Biochemist: A glutamate on a helix of the target sits among a lysine, a tryptophan and two phenylalanines from our 91-residue minibinder. The target is Nematocida RPABC3, a subunit shared by RNA polymerases I, II and III.

Target sequence: MQIFVNSFTLSDIDVDGKAFDEVSRGVFTNESTTLIMDYHAGLFNHKKMDKVNIALFSEEADFTEKDIPEKYAYLMGNGIVYETKTNGNRQTIDISFSGLLVSLDIDAGIIKDINNCKRLYIGVEGAQQHKNHK

Starting binder: MELLKLKAKFKDKDGDEIDVKADATVDGNILFVLLEVEKAGTAWVLLLISEIDEDDDFEDAAEDVINDFLMRFFPGITEPINFEKELLKLQ

Modelled complex:
């Protein structure tokens, strides 16, 4: 089941350098949420300042690739929440996808019952190009 | 420590091209497989963890774990896949 979706700008890539050539760390931001994600650089096709939509899915019984919308072209699965912290109105959620780490800093209460979701999938799709406006 | 690399490229029952690459290792009786699947423009990165018997051949066990997962998770994959395999010794 989809438990989170939002739009982000890929604001920075590998700001502290790369430990491995095949893994990049992206910083994805919007007005309310920061998502830091390790991803497979050979399979992830987005560049700095690209807009993307990112969704989290909780695995349920008999979960297959059919349960995730086809529009998500980059996916990581079998994710496990290994830490959550709440500080006032903010929540930090840390997820491991086979050692590829995702850290989500979000308003508290947006993702309910995250500690009960022990197997997660994260999907990324491209969004429209930047519109010429402010 | 040994690293087994597996790869295959094939079409599923619906005609979608599937490209599978995997890195498998074993620690004690626990098999770890980092699986990468590309299907119809979508890329999946998945970890498979399985307990194996001491009598199991590492390469056969890795292939079985991958095939069991693929046939369960990707309904268009209806029969086991033969993988190209390369065994590497790591320091």
């Amino acid at each position: 089941m989809q438990i989170f979706v939002n739009s982000f700008t890929l604001s920075d890539i590998d700001v502290d350098g790369k430990a491995f050539d095949e893994v990049s760390r992206g910083v994805f931001t919007n007005e309310s949420t920061t998502l830091i994600m390790d991803y497979h650089a050979g399979l992830f096709n987005h560049k700095k300042m690209d807009k993307v939509n990112i969704a989290l899915f909780s695995e349920e019984a008999d979960f297959t690739e059919k349960d995730i919308p086809e529009k998500y072209a980059y996916l990581m699965g079998n994710g496990i929440v290994y830490e959550t912290k709440t500080n006032g109105n903010r929540q930090t959620i840390d997820i491991s996808f086979s050692g590829l780490l995702v850290s989500l800093d979000i308003d508290a209460g947006i993702i309910k019952d995250i500690n009960n979701c022990k197997r997660l999938y994260i999907g990324v799709e491209g969004a429209q190009q930047h519109k010429n406006h402010k | 420590m040994e690293l087994l690399k597996l790869k295959a490229k094939f079409k599923d029952k619906d005609g979608d091209e599937i490209d599978v690459k995997a890195d498998a290792t074993v620690d004690g009786n626990i098999l770890f497989v980092l699986l990468e699947v590309e299907k119809a423009g979508t890329a999946w990165v998945l970890l498979l963890i399985s307990e194996i018997d001491e009598d199991d051949d590492f390469e056969d066990a890795a292939e079985d774990v991958i095939n069991d997962f693929l046939m369960r998770f990707f309904p268009g994959i209806t029969e086991p896949i033969n993988f190209e395999k390369e065994l590497l010794k790591l320091q």

Structural biologist: That glutamate is target E65. Nearby, the binder's fourth strand pairs with the target backbone from A73 to G77. Every structure and binding effect here comes from computation rather than experiment. Each round tests a binder mutation against the reference, the best design so far.

Biochemist: Is the binder with A43Y predicted to be weaker or stronger?

Structural biologist: Weaker. Binder A43, on strand 4, touches target L43 and makes backbone hydrogen bonds with target A73 and L75. The tyrosine variant has no reliable pose, but its ring may crowd the paired strands.

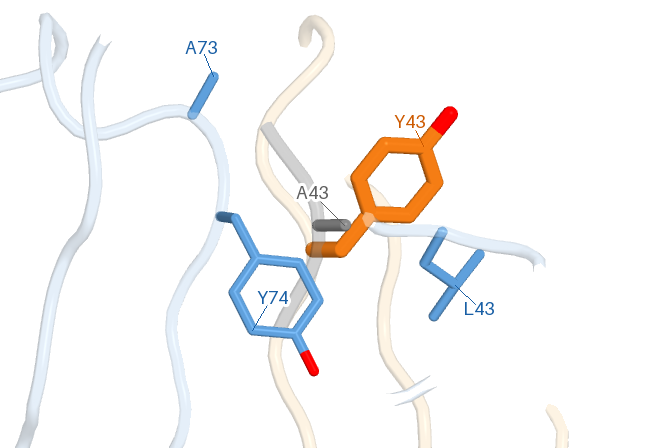
A43Y, with the old side chain gray, the new one orange, and target L43, A73 and Y74 blue. These views use one predicted model apiece and draw its polar contacts as dashes; the discussion ignores those that don't recur across predictions.

Biochemist: Does the modelled E38D variant bind less well than the reference?

Structural biologist: Yes, less well. Binder E38, on strand 3, rests against target L43. Aspartate keeps the charge but may be too short to reach, though its placement is uncertain.

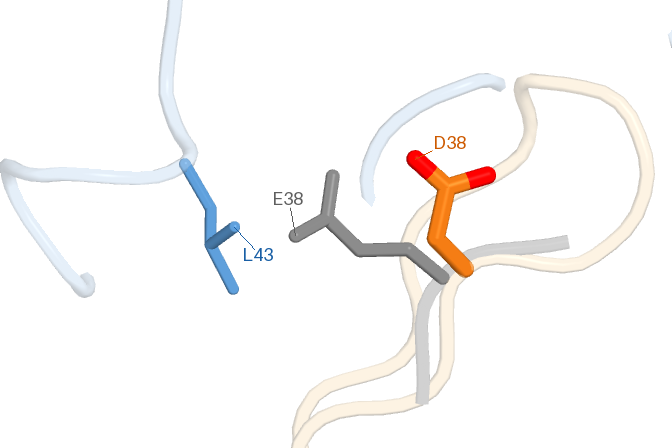
E38D beside target L43.

Biochemist: How's predicted binding affected by E38L?

Structural biologist: Negatively, and by a lot. Leucine might seem a natural partner for target L43, yet no dependable pose emerges. Glutamate's lone contact doesn't explain so large a loss.

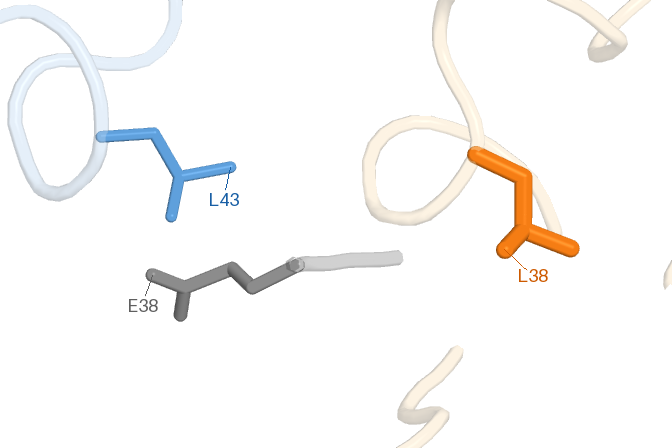
E38L laid onto the reference pose, with target L43.

Biochemist: Weaker or stronger with V45A?

Structural biologist: Predicted weaker. Binder V45 pairs its backbone with target L75 and G77 and leans on target Y74. The variant's pose is unclear, but losing two methyl groups probably costs hydrophobic packing.

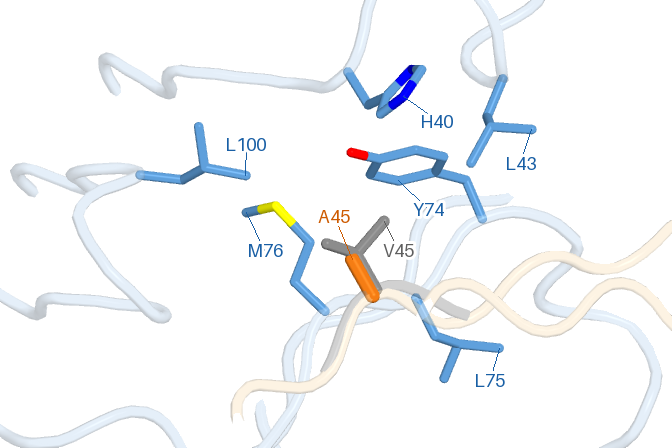
V45A among target H40, L43, Y74, L75, M76 and L100.

Biochemist: Is A43L expected to bind less well than the reference?

Structural biologist: Yes, far less well, with no trustworthy pose. Both leucine and tyrosine do worse than alanine, suggesting little room beside target L43 where the backbones meet.

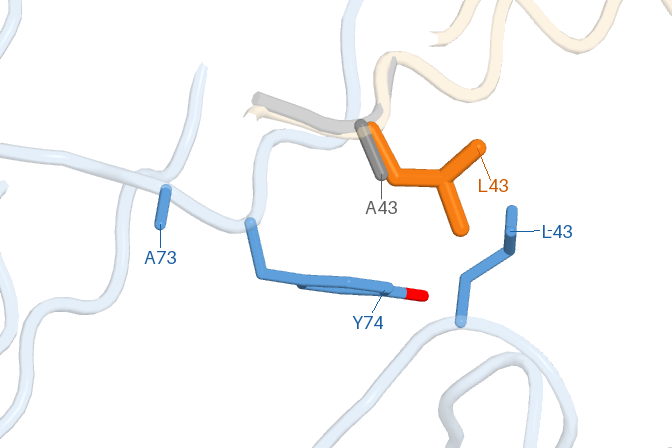
A43L overlaid on the reference pose, with target L43, A73 and Y74.

Biochemist: How does P75Q affect computed binding?

Structural biologist: Negatively. Binder P75 lies in a loop against target T64 and K66. The glutamine variant can't be placed with confidence; proline's rigid ring may hold that loop in shape.

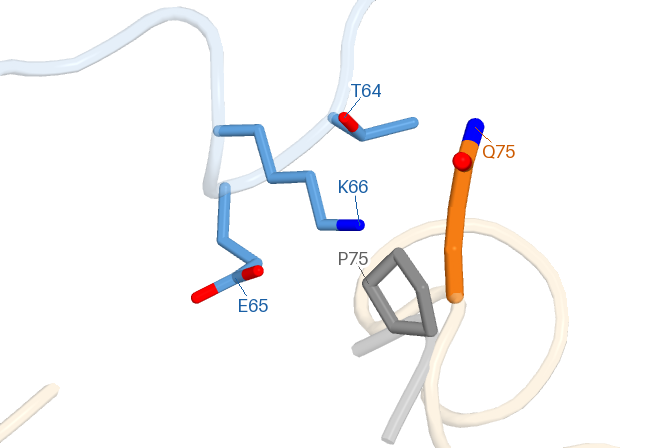
P75Q near target T64, E65 and K66.

Biochemist: Is the prediction weaker or stronger for T42R?

Structural biologist: Stronger, so this becomes the reference. On binder strand 4, threonine touches only target A73. Arginine forms a salt bridge with target E65, hydrogen-bonds to the target backbone at I68, P69 and Y72, and lies against target E70 and L75. Its length and positive tip seem well suited to these oxygen-rich surroundings.

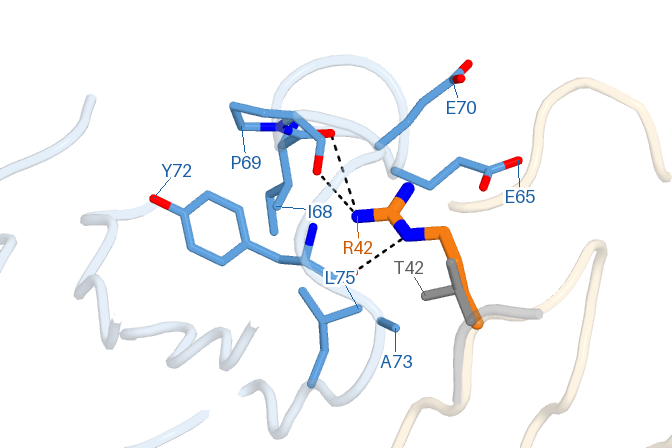
T42R with target E65, I68, P69, E70, Y72, A73 and L75.

Biochemist: Does R42M bind less well than that new reference?

Structural biologist: Yes, far less well in the prediction, and without a settled pose. Methionine is long but cannot replace arginine's salt bridge or donate its hydrogen bonds, so reach alone appears insufficient.

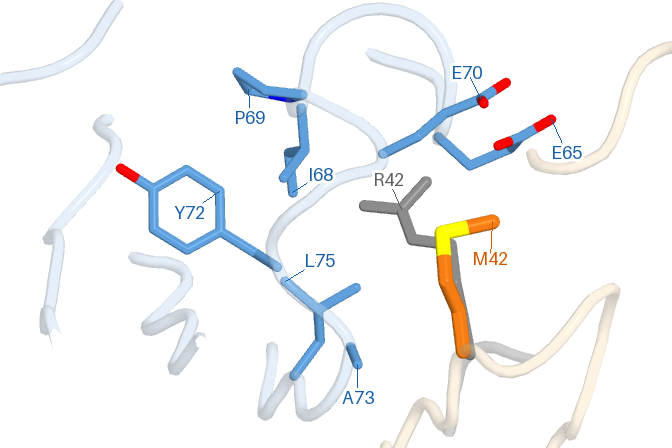
R42M with target E65, I68, P69, E70, Y72, A73 and L75.

Biochemist: What does F74L do to modelled binding?

Structural biologist: It lowers it sharply. Binder F74, in a loop, lies against target E65. Leucine's placement is unresolved; perhaps the flat ring supports both that contact and the loop's shape.

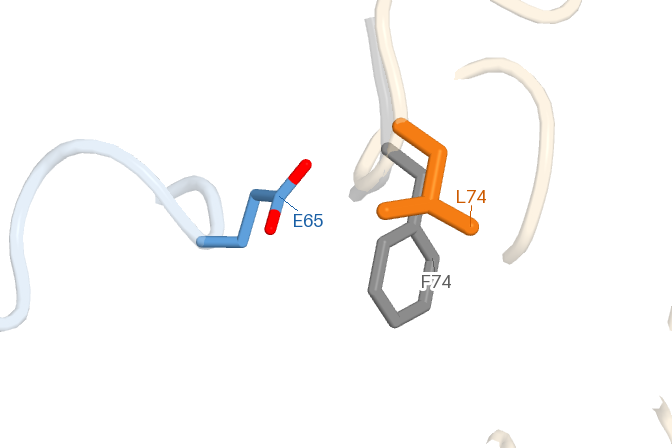
F74L superimposed on the reference pose, with target E65.

Biochemist: Weaker or stronger: the binder with E36N?

Structural biologist: Neither, as predicted binding is about the same, so the reference stays. Binder E36, on strand 3, touches and hydrogen-bonds to target H40. Asparagine meets target L43 instead, apparently an even trade.

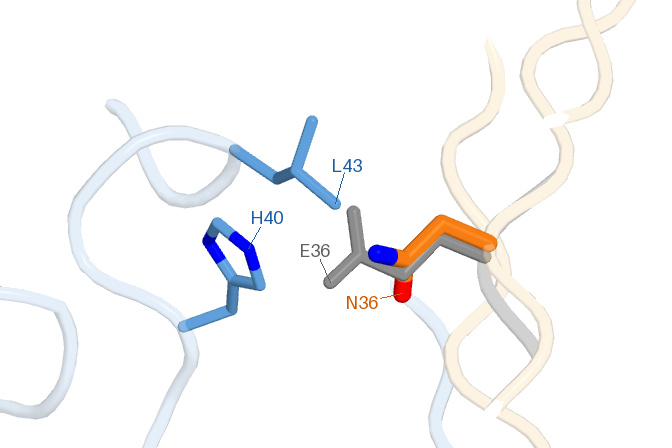
E36N near target H40 and L43.

Biochemist: Is the E36I variant predicted to bind less well?

Structural biologist: No, better, and it becomes the reference, keeping R42. Isoleucine also exchanges target H40 for L43, but its hydrocarbon side chain probably suits leucine better than asparagine does. The gain comes despite binder V45 losing contact with target Y74.

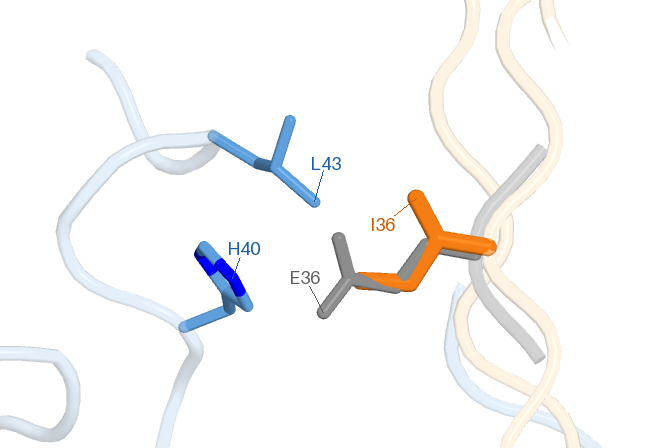
E36I near target H40 and L43.

Biochemist: How's computed binding affected by L47P?

Structural biologist: Positively, so the mutation is carried forward. On binder strand 4, L47 touches target S98, and its backbone hydrogen-bonds to target N78 and S98. Proline, lacking an amide hydrogen, keeps only the bond to N78, but nestles against target F97 as well as S98. Binder V45 also regains target Y74. The added packing and a stiffer backbone may outweigh the lost bond.

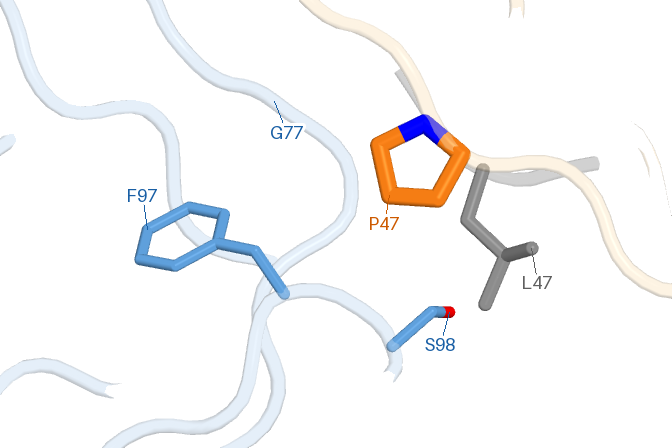
L47P with target G77, F97 and S98.

Biochemist: Does V45R come out weaker or stronger?

Structural biologist: Far weaker, by prediction. Binder V45 now sits against target Y74 and M76. Arginine yields no convincing pose, plausibly because a long, charged side chain fits this hydrophobic patch poorly.

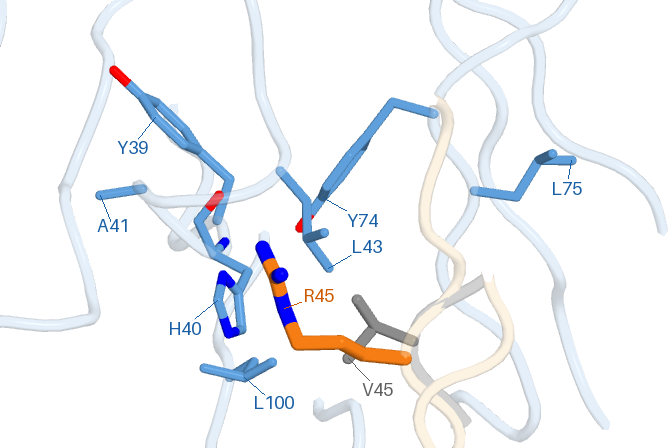
V45R laid onto the reference pose, with target Y39, H40, A41, L43, Y74, L75 and L100.

Biochemist: Should we expect F73N to bind less well than the reference?

Structural biologist: Yes, far less well. Binder F73, on helix 1, fits against target F63, T64, E65 and Y121. Asparagine keeps the backbone hydrogen bond with target E65 but loses all that packing, suggesting the aromatic ring does much of the work.

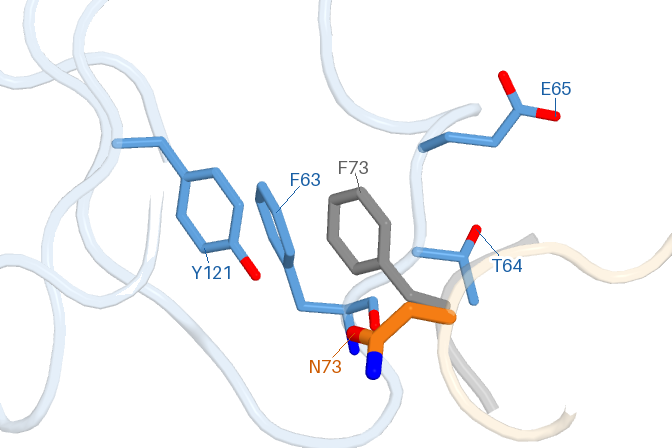
F73N with target F63, T64, E65 and Y121.

Biochemist: How's predicted binding affected by L46Y?

Structural biologist: Negatively. Binder L46, on strand 4, touches target G77. Tyrosine keeps that contact and reaches target Y121, but binder W44 loses its own contact with Y121. The new ring may displace a more useful interaction.

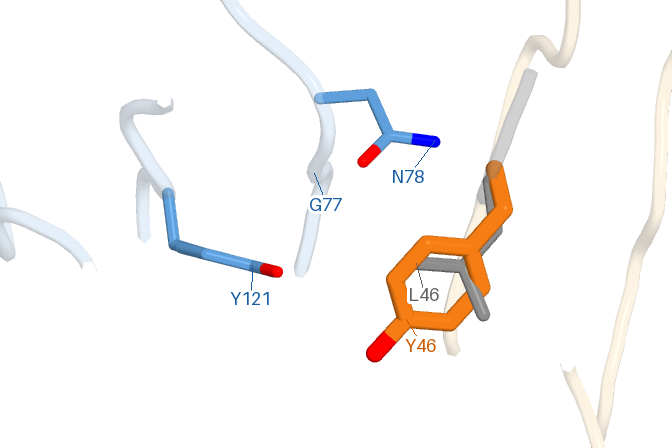
L46Y beside target G77, N78 and Y121.

Biochemist: Weaker or stronger with V45H?

Structural biologist: Weaker, as modelled. Histidine preserves the backbone bonds to target L75 and G77 and the contact with target M76, but trades target Y74 for L100. Taken with alanine and arginine, this suggests a preference for valine's compact, branched, nonpolar shape.

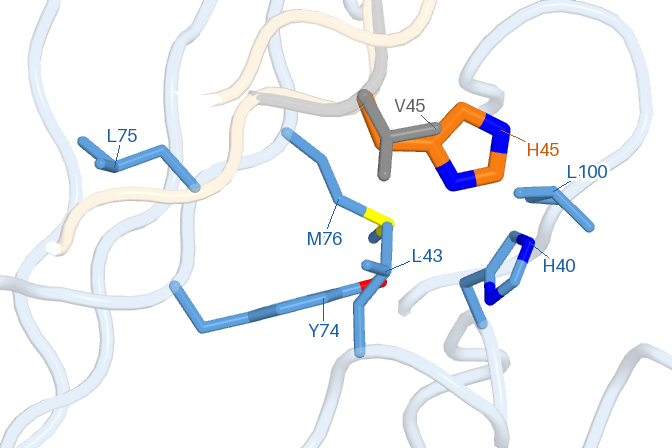
V45H among target H40, L43, Y74, L75, M76 and L100.

Biochemist: Does the modelled I49K variant bind less well?

Structural biologist: No, about as well, and the reference stays. Binder I49, on strand 4, only grazes target S98, and lysine makes no consistent contact, so there seems little to gain or lose.

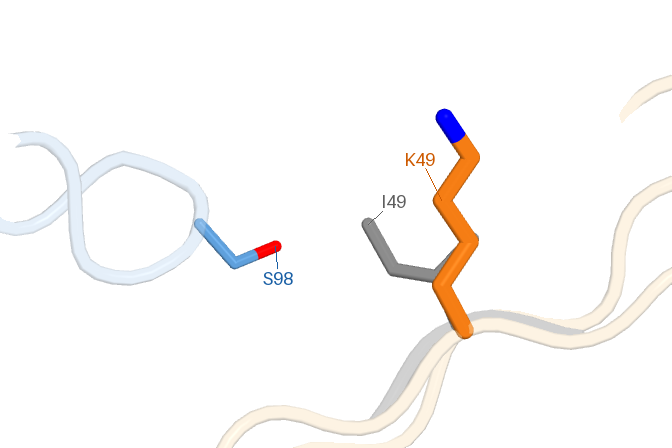
I49K near target S98.

Biochemist: Which design ranks highest overall?

Structural biologist: The one carrying E36I, T42R and L47P, which is predicted to bind far better than the start.

Its sequence: MELLKLKAKFKDKDGDEIDVKADATVDGNILFVLLIVEKAGRAWVLPLISEIDEDDDFEDAAEDVINDFLMRFFPGITEPINFEKELLKLQ

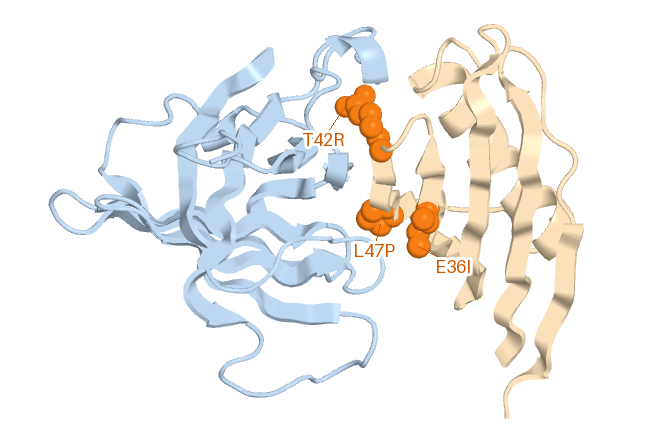
The whole final complex, with the target pale blue, the binder pale orange and the side chains that differ from the start as orange spheres.

Biochemist: What does this target want from a binder, then?

Structural biologist: The predictions favor a strand paired with target A73, L75 and G77. Along that binder strand they prefer arginine at 42 to reach target E65 and nearby backbone oxygens, a small alanine at 43, valine at 45 against target Y74 and M76, leucine over tyrosine at 46, and proline at 47 beside target F97. Facing target L43, they favor hydrophobic isoleucine at binder position 36 and glutamate at 38.

Around target E65, they favor the aromatic rings of binder F73 and F74, followed by P75. Binder K39 and W44 also contact that glutamate, though no round tests them. The predictions disfavor bulk at binder position 43, shrinking 45 or making it large and polar, swapping the charge at 42 for plain length, shortening 38 or making it hydrophobic, and giving up the rings at 73 to 75.